This binder is a 71-residue minibinder, and its target is the cell envelope integrity protein TolA from *Escherichia coli*, possibly a single domain of it. Every structure and every binding effect described here is computed; none has been measured.

Target, TolA: CMVKLKNIIKILLIISTPAMAINNAKVITHKDIGKDINNYAKKIKESIEINMEDTAKYRGKTCTIRIKIRENGSLIYAREEGGNRELCKSAIKAIKKSELPEPPSKEVYEVFKNAPLDFKP
Binder, starting design: QSDLNIIIRLDFDPKEFKKNRPVVESLFEEYYEEHPDISEDERKEYFDKAAENGVTFLIDSDGNLSFEILQ

Predicted structure:
Amino acid sequence: CMVKLKNIIKILLIISTPAMAINNAKVITHKDIGKDINNYAKKIKESIEINMEDTAKYRGKTCTIRIKIRENGSLIYAREEGGNRELCKSAIKAIKKSELPEPPSKEVYEVFKNAPLDFKP
Amino acid sequence: QSDLNIIIRLDFDPKEFKKNRPVVESLFEEYYEEHPDISEDERKEYFDKAAENGVTFLIDSDGNLSFEILQ
């Protein structure tokens, strides 16, 4: 009796090798995305922090500033959304003096392109 | 200049969650690296609630990540 070829076709071989191996970097990048987001947030903070003046003067005050950035990281605007007026003016001044770093990827840019920052000296 | 508490908020309402699922997954994994005591059952519960209601991630001055499930 002849064994039919489809019975011998190693379904495991077909399933496991060509479809799974062909291509997909998409899954392997999701862990890196979160790390990149966290690192980029630190870089934004560091860039702004070095330009902040008189932070001790505003201890206990708060301010929320919304920033919008271009894909290369440059500032489009910084807008006060609430908080202590004097701290907010100081924060906006610092943000405008800052050279914000370029996001490491389009995915990270999309997360930060329009982001609220809470200042709590 | 001393450290300034600058907190960045990352908002993912249910629509943004669905659109950015890999990003949200990666942020939760970053959080769990610093909080290994959270069980797999709790992690699933947080993820499911975040998918249903939305989630905000917060990154503080020291780079510490936290999240709040939206109501």
């Amino acid at each position: 009796c002849m064994v039919k070829l489809k019975n011998i076709i190693k379904i495991l071989l077909i399933i496991s090798t060509p479809a799974m191996a062909i291509n997909n970097a998409k899954v392997i990048t999701h862990k890196d995305i979160g790390k990149d987001i966290n690192n980029y947030a630190k870089k934004i903070k560091e860039s702004i922090e070095i330009n902040m003046e008189d932070t001790a003067k505003y201890r206990g005050k708060t301010c929320t500033i919304r920033i919008k950035i271009r894909e290369n990281g440059s500032l489009i605007y910084a807008r006060e959304e609430g908080g202590n007026r004097e701290l907010c003016k100081s924060a906006i001044k610092a943000i405008k003096k800052s050279e914000l770093p370029e996001p490491p990827s389009k995915e990270v840019y999309e997360v930060f392109k329009n982001a609220p920052l809470d200042f709590k000296p | 200049q001393s450290d300034l508490n600058i907190i960045i908020r990352l908002d993912f309402d249910p629509k943004e969650f669905k659109k950015n699922r890999p990003v949200v997954e990666s942020l939760f994994e970053e959080y769990y690296e610093e909080h290994p005591d959270i069980s797999e059952d709790e992690r699933k519960e947080y993820f499911d609630k975040a998918a249903e209601n939305g989630v905000t991630f917060l990154i503080d001055s020291d780079g510490n990540l936290s999240f709040e499930i939206l109501q």

The binder lays its first strand, residues 5 to 10, along the target strand running from Pro116 to Lys120. Backbone hydrogen bonds from Asn5, Ile7 and Arg9 of the binder join the two. Side chains alternate along such a strand. Ile6, Ile8 and Leu10 face nonpolar target residues such as Ile48, Ile44 and Phe112, while Ile7 lies over Lys120 on the other face. The binder's first helix, with Val23, Ser26 and Leu27, rests against the target helix around Ile33 and Ile37.

Each mutant below is built on the template, the best design so far. Its mutations are carried forward only if it is predicted to bind better.

## Mutant 1: Ile7His, Glu25Gln, Ser26Thr

In the template, binder Ile7 pairs through its backbone with target Asp118 and covers Lys120 with its side chain. Glu25 touches His30, and Ser26 hydrogen-bonds to the target backbone at His30, Lys31 and Gly34.

The triple mutant behaves, in prediction, as a compromised binder, and the template stands. His7 keeps the backbone pairing but no longer covers Lys120, Gln25 has no steady contact, and Thr26 retains only His30. The lost contacts fit the result, but the three mutations cannot be separated.

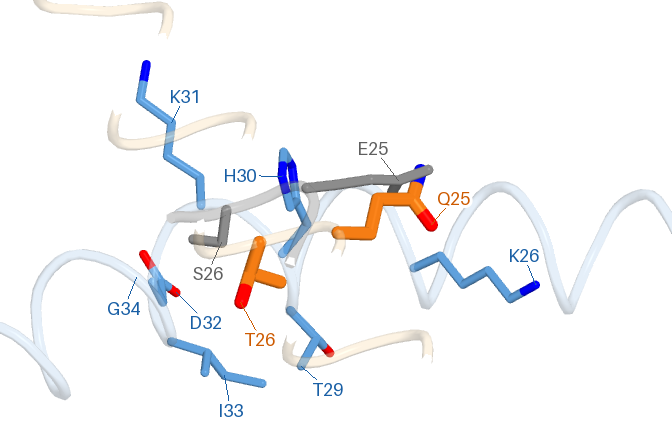
Ser26Thr and Glu25Gln near target residues His30, Lys31, Ile33 and Gly34, with the old side chains gray, the new ones orange and the target's residues blue. In every panel, a dashed line is a polar contact in that particular model; the discussion ignores those that don't recur across predictions.

## Mutant 2: Asp11Glu, Leu65Ile

Asp11 ends the binder's first strand, and Leu65 lies in its third. Neither has a steady contact with the target.

Asp11Glu with Leu65Ile is expected to strengthen the complex with TolA, and both mutations enter the template. Glu11 now forms a salt bridge with target Arg66, while Ile65 only grazes Asn38. On the helix, Glu30 and Glu33 both pair with Lys35. Glutamate carries the same charge as aspartate on a longer side chain, which probably helps it reach Arg66, though the pair was tested together.

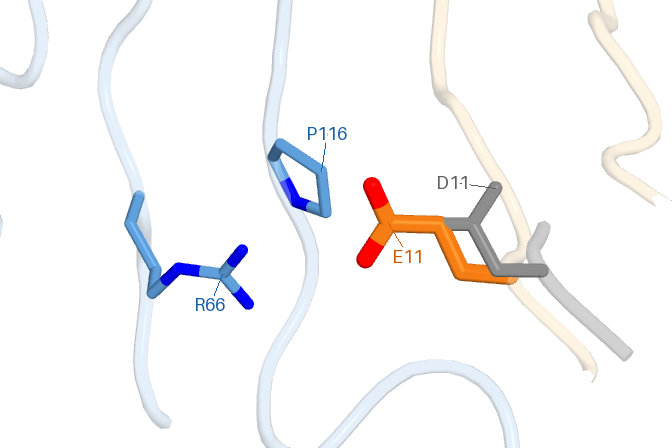
Asp11Glu beside target residues Arg66 and Pro116.

## Mutant 3: Asp3Gly

Asp3 sits in the loop before the first strand, without a steady partner on the target.

The annotation for Asp3Gly is affinity-neutral, as predicted, and the template is unchanged. Gly3 lightly brushes Lys120 and Pro121. Removing a side chain that held nothing would be expected to cost little.

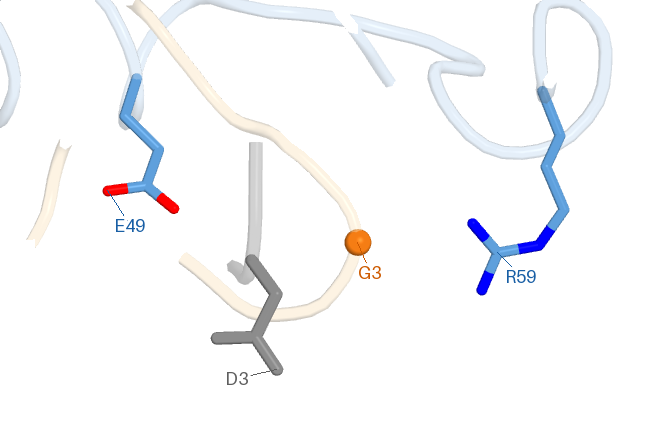
Asp3Gly near target residues Glu49 and Arg59.

## Mutant 4: Ile8Val

Ile8 is central to the first strand, and its side chain is packed among target residues Ala41, Ile44, Phe112 and Leu117.

Within the binding region, Ile8Val has a predicted neutral influence on binding to TolA, so isoleucine stays in the template. Val8 gives up Ile44 but keeps the other three contacts. Valine is smaller by one methyl-sized group yet just as nonpolar, which may be why the pocket tolerates it.

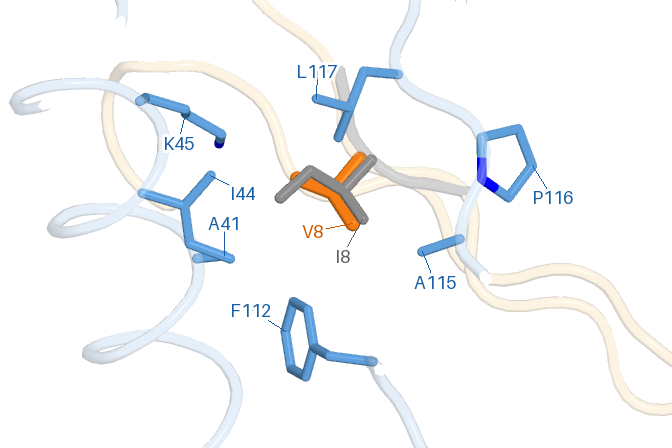
Ile8Val among target residues Ala41, Ile44, Phe112 and Leu117.

## Mutant 5: Leu4Met, Ile8Lys, Leu27Gln

All three positions offer nonpolar side chains to the target: Leu4 to Met52, Phe119 and Pro121, Ile8 to the pocket just described, and Leu27 to Ile37.

Of the two, the template is predicted to be the better binder, by a large margin, and it is retained. The model gives no dependable placement for this mutant, so its new contacts cannot be described. A likely reason is that a charged lysine and a polar glutamine are poorly suited to nonpolar surroundings, but the share of each mutation is unknown.

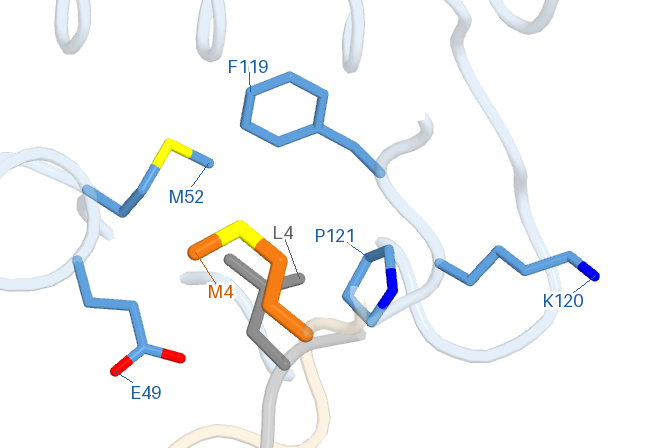
Leu4Met near target residues Met52, Phe119 and Pro121.

## Mutant 6: Asp3Glu, Tyr31Phe, Leu58Tyr

None of these residues, in the first loop, the first helix and the second strand, has a steady contact with the target.

In summary, the triple mutant is a neutral change by prediction, and the template remains. Glu3 makes slight contact with Glu49 and Pro121, while Phe31 and Tyr58 touch nothing steadily. Ile8 loses Ile44, as it did when shortened to valine, again without a predicted penalty. Positions this far from the target probably have little influence on it.

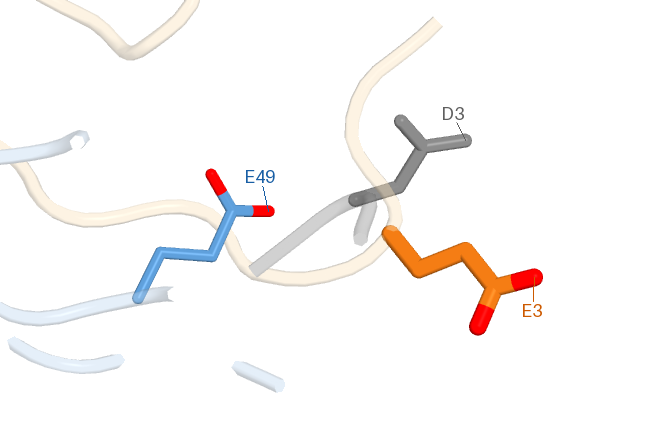
Asp3Glu near target residue Glu49.

## Mutant 7: Ser26Leu, Leu27Ala, Ile59Val

Ser26 hydrogen-bonds to the backbone of target Lys31 and lies against Ile33. Leu27 packs on Ile37, and Ile59, on the second strand, covers Asn38 and Ala41.

The mutant behaves as a compromised binder in the computed ranking, and the template is kept. Leu26 gains His30 but loses the hydrogen bond, Ala27 no longer reaches Ile37, and Val59 holds only Ala41. Smaller side chains at 27 and 59 probably leave nonpolar target surface less well covered, though the three effects remain entangled.

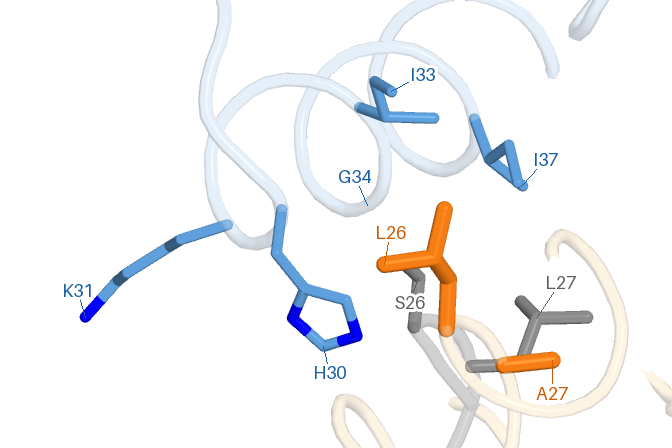
Ser26Leu and Leu27Ala near target residues His30, Ile33 and Ile37.

## Mutant 8: Val23Thr

Val23, on the first helix, packs against target residues Ile33 and Val111.

Val23Thr is expected to strengthen the complex with TolA, and threonine joins the template. Thr23 keeps Ile33 but gives up Val111, which binder Phe12 now covers. Threonine is close to valine in size but more polar. The contacts alone do not fully explain the gain.

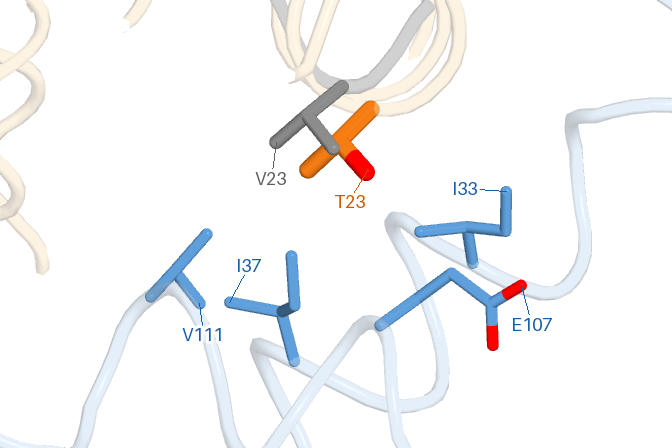
Val23Thr near target residues Ile33, Glu107 and Val111.

## Mutant 9: Gln1Asn, Asn20His, Glu25Arg

Gln1, at the start of the chain, has no steady contact. On the helix, Asn20 lightly touches target Glu110, and Glu25 does the same with His30.

The annotation for this triple mutant is affinity-enhancing, as predicted, and all three mutations enter the template. His20 hydrogen-bonds to Glu107 and packs on Glu110, and Thr23 also hydrogen-bonds to Glu107. Asn1 and Leu4 both pack on Glu49, whereas Arg25 has no steady partner. Histidine, polar and able to carry positive charge, plausibly suits this acidic patch, but the gain belongs to the set.

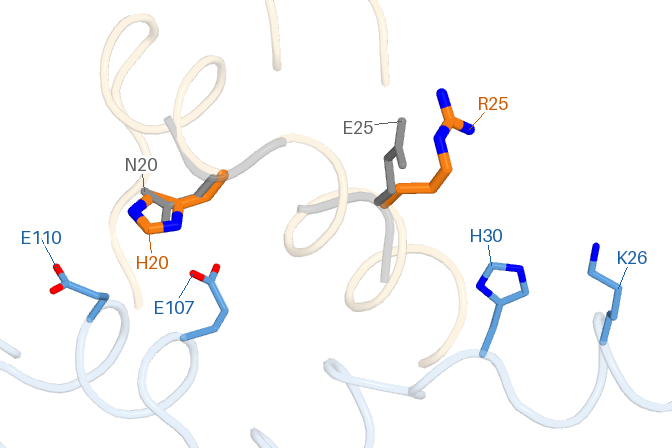
Asn20His and Glu25Arg near target residues His30, Glu107 and Glu110.

## Mutant 10: Leu4Ile, Glu11Tyr, Glu30Asn

Leu4 packs on Glu49, Met52, Thr55 and Pro121. Glu11 pairs with Arg66 and covers Pro116, and Glu30 lies over Gly34 and Lys35, with Asp32 close by.

Within the binding region, this combination is predicted to disfavor binding to TolA, and the template holds. Ile4 loses Pro121 and Tyr11 loses both its partners. Asn30 hydrogen-bonds to the backbone of Gly34 but leaves Lys35. Tyrosine has no negative charge to offer Arg66, a probable part of the cost, though not one isolated here.

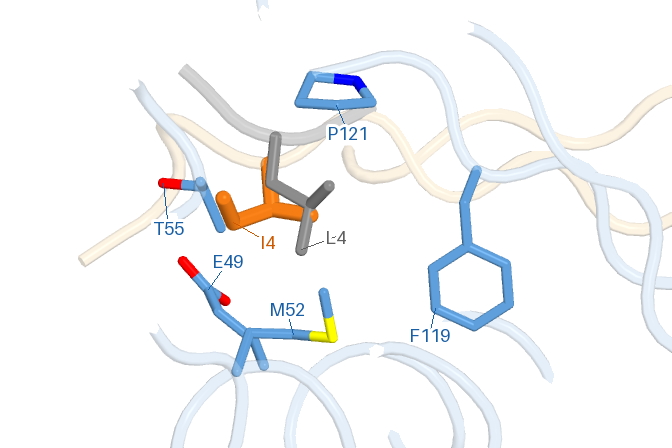
Leu4Ile near target residues Glu49, Met52, Thr55 and Pro121.

## Mutant 11: Asn5Asp, Tyr31Met, Glu52Lys

Asn5 opens the first strand, pairing with target Lys120 through its backbone and packing on it with its side chain. Tyr31 and Glu52, on the first and second helices, have no steady contact.

Of the two, template and mutant, neither is predicted to be the better binder, and the template is unchanged. Asp5 keeps the backbone pairing but not the packing, and Leu4 leaves Glu49. The retained pairing may be what matters most at position 5.

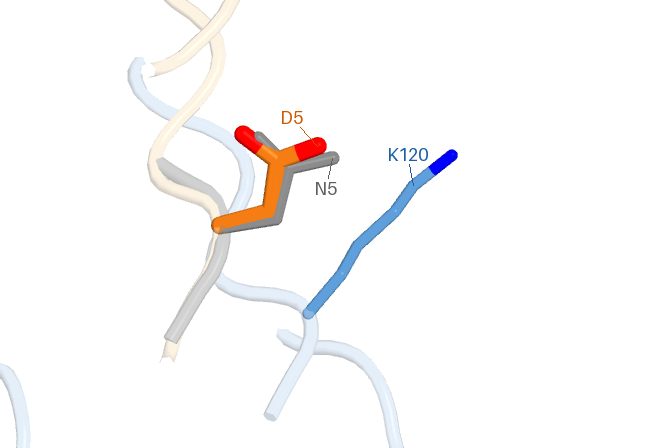
Asn5Asp beside target residue Lys120.

## Mutant 12: Asp3Gly, Asn5Asp, Asp41Glu

Asp3 now brushes Lys120 and Pro121, Asn5 pairs with and packs on Lys120, and Asp41, on the second helix, has no steady contact.

In summary, the triple mutant is a neutral change by prediction, and the template stays. Gly3 keeps the same light touch, Asp5 again retains only the backbone pairing, and Glu41 remains without a partner. Ser26 gains a hydrogen bond to the backbone of Lys31, while Leu4 loses Glu49.

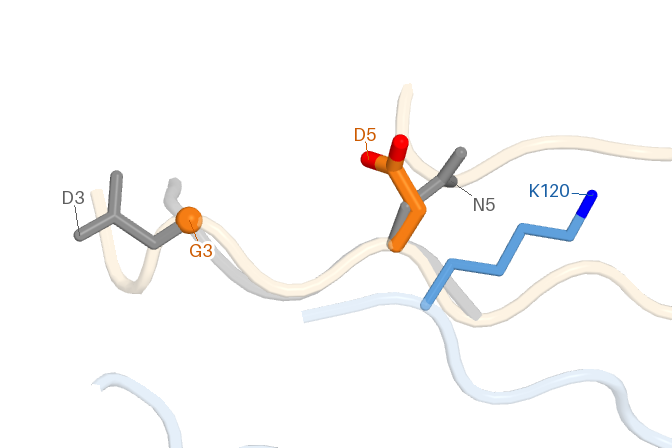
Asn5Asp and Asp3Gly near target residue Lys120.

## Mutant 13: Lys15Glu, Asn53Arg

Lys15, at the start of the first helix, and Asn53, on the second, both lack steady contacts with the target.

The double mutant behaves, in prediction, as a binder equivalent to the template, which is retained. Neither new side chain finds a steady partner. Asn1 gains hydrogen bonds to the backbone of Glu49 and Met52, yet no benefit is predicted from them.

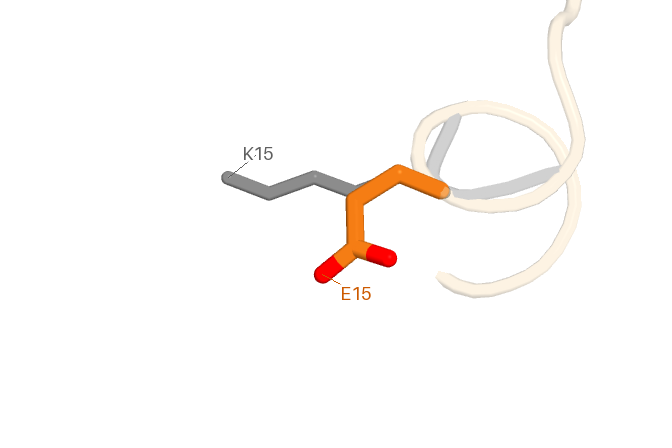
Lys15Glu, with no target residue close enough to be drawn.

## Mutant 14: Ile7Lys

Ile7 pairs through its backbone with Asp118 and lays its side chain over Lys120.

Ile7Lys is expected to weaken the complex with TolA, and by a large margin, so isoleucine stays. Lys7 keeps the backbone pairing but loses the packing on Lys120, and the hydrogen bonds from His20 and Thr23 to Glu107 disappear too. Placing one positive charge near another is the likely problem.

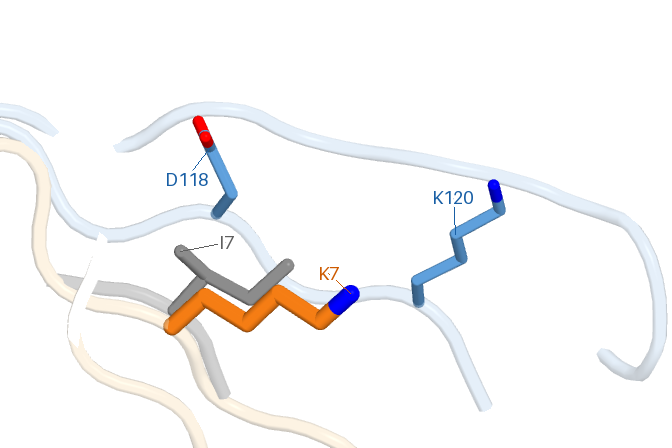
Ile7Lys near target residues Asp118 and Lys120.

## Mutant 15: Asp3Gly, Asn5Asp

This pair repeats two mutations already seen together, now without a change at position 41. Asp3 brushes Lys120 and Pro121; Asn5 pairs with and packs on Lys120.

The annotation for the pair is affinity-neutral, as predicted, and the template is unchanged. Gly3 keeps its light touch and Asp5 its backbone pairing, while Leu4 again loses Glu49. These contacts appear to contribute little.

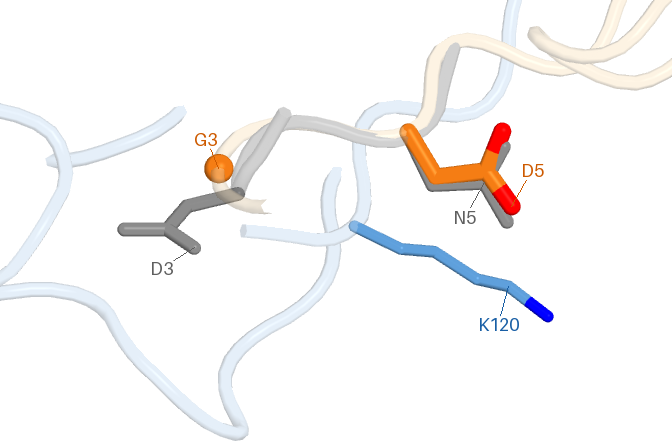
Asn5Asp and Asp3Gly near target residue Lys120.

## Mutant 16: Glu34Ser

Glu34, on the first helix, has no steady contact with the target.

On that helix, Glu34Ser has a predicted neutral influence on binding to TolA, and glutamate is kept. Ser34 also stands clear of the target, so little effect would be expected.

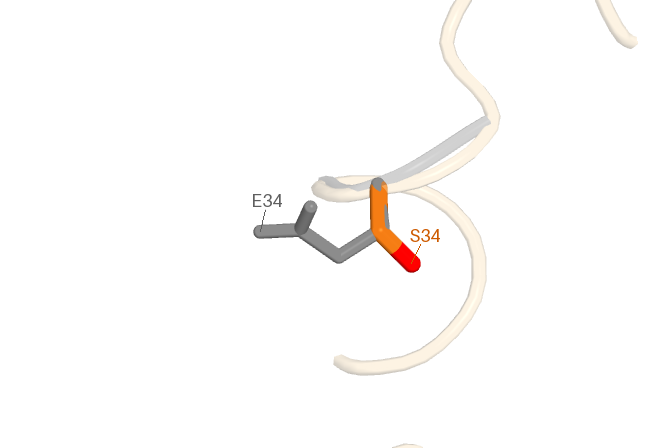
Glu34Ser, with no target residue close enough to be drawn.

## Mutant 17: Glu33Lys

Glu33, one residue earlier, lies near target Asp32, which has the same negative charge.

Of the two, template and mutant, neither is predicted to be the better binder, and the template stands. Lys33 removes the like-charge contact but forms no steady one of its own, which may be why nothing is gained.

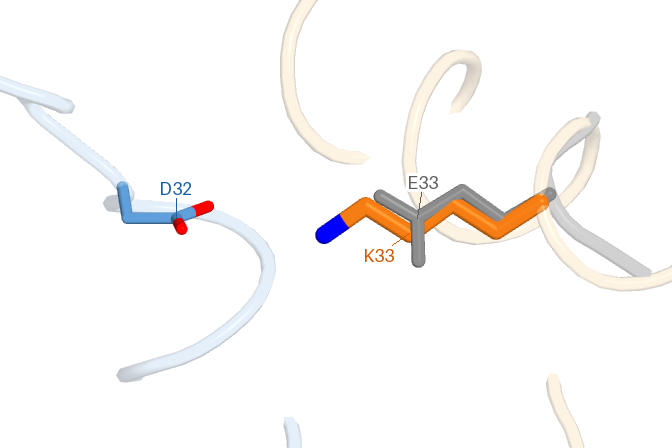
Glu33Lys near target residue Asp32.

## Mutant 18: Ser26Lys

Ser26 hydrogen-bonds to Asp32 and to the backbone of Gly34, and packs on Ile33.

In summary, Ser26Lys is a neutral change by prediction, and serine remains. Lys26 keeps Ile33 but loses both hydrogen bonds, while Leu4 leaves Glu49 and Thr23 leaves Ile33. The contacts do not show what makes up for these losses.

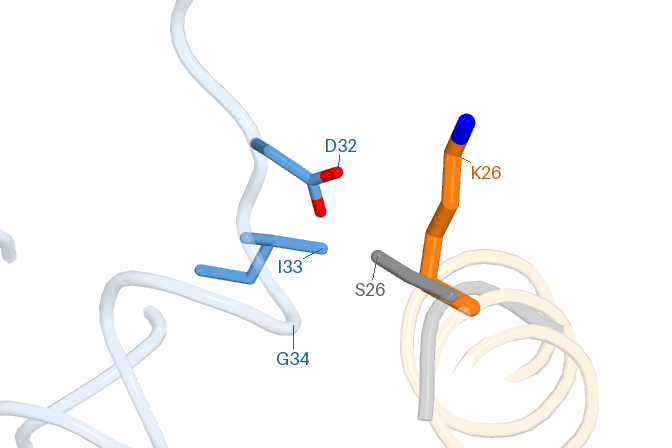
Ser26Lys near target residues Asp32, Ile33 and Gly34.

## The best design

The best design is the template as it stood after Mutant 9, with Asn1, Glu11, His20, Thr23, Arg25 and Ile65. It is predicted to bind far better than the starting design, through a confidently modelled interface.

Binder, final design: NSDLNIIIRLEFDPKEFKKHRPTVRSLFEEYYEEHPDISEDERKEYFDKAAENGVTFLIDSDGNISFEILQ

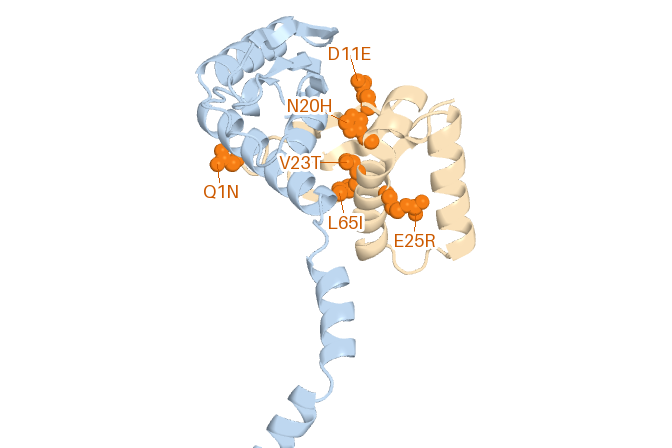
The whole final complex, with the target pale blue, the binder pale orange and the side chains that differ from the start shown as orange spheres.

## What this target wants from a binder

The predictions favor a first strand that pairs with Pro116 to Lys120 and presents nonpolar side chains. Position 7 needs a nonpolar residue over Lys120: lysine alone is predicted to be very damaging, and histidine appeared in a weakened set. Position 8 accepts isoleucine or valine, while lysine there belonged to a badly weakened set. Leucine is the safest choice at 4 and 27, since every set that replaced either was predicted to be worse.

At the strand's end, glutamate at 11 suits Arg66; the set that replaced it with tyrosine lost ground. On the helix, threonine at 23 is favored on its own evidence, and histidine at 20 is a promising partner for Glu107 and Glu110, though tested only in company. Position 26 is less clear: lysine is tolerated, while threonine and leucine appeared only in weakened sets.

Positions 3, 5, 33 and 34 tolerate the changes tried, so they offer room for other design needs. Above all, the predictions advise against placing positive charge beside Lys120 or trimming the nonpolar contacts that hold the strand and helix in place.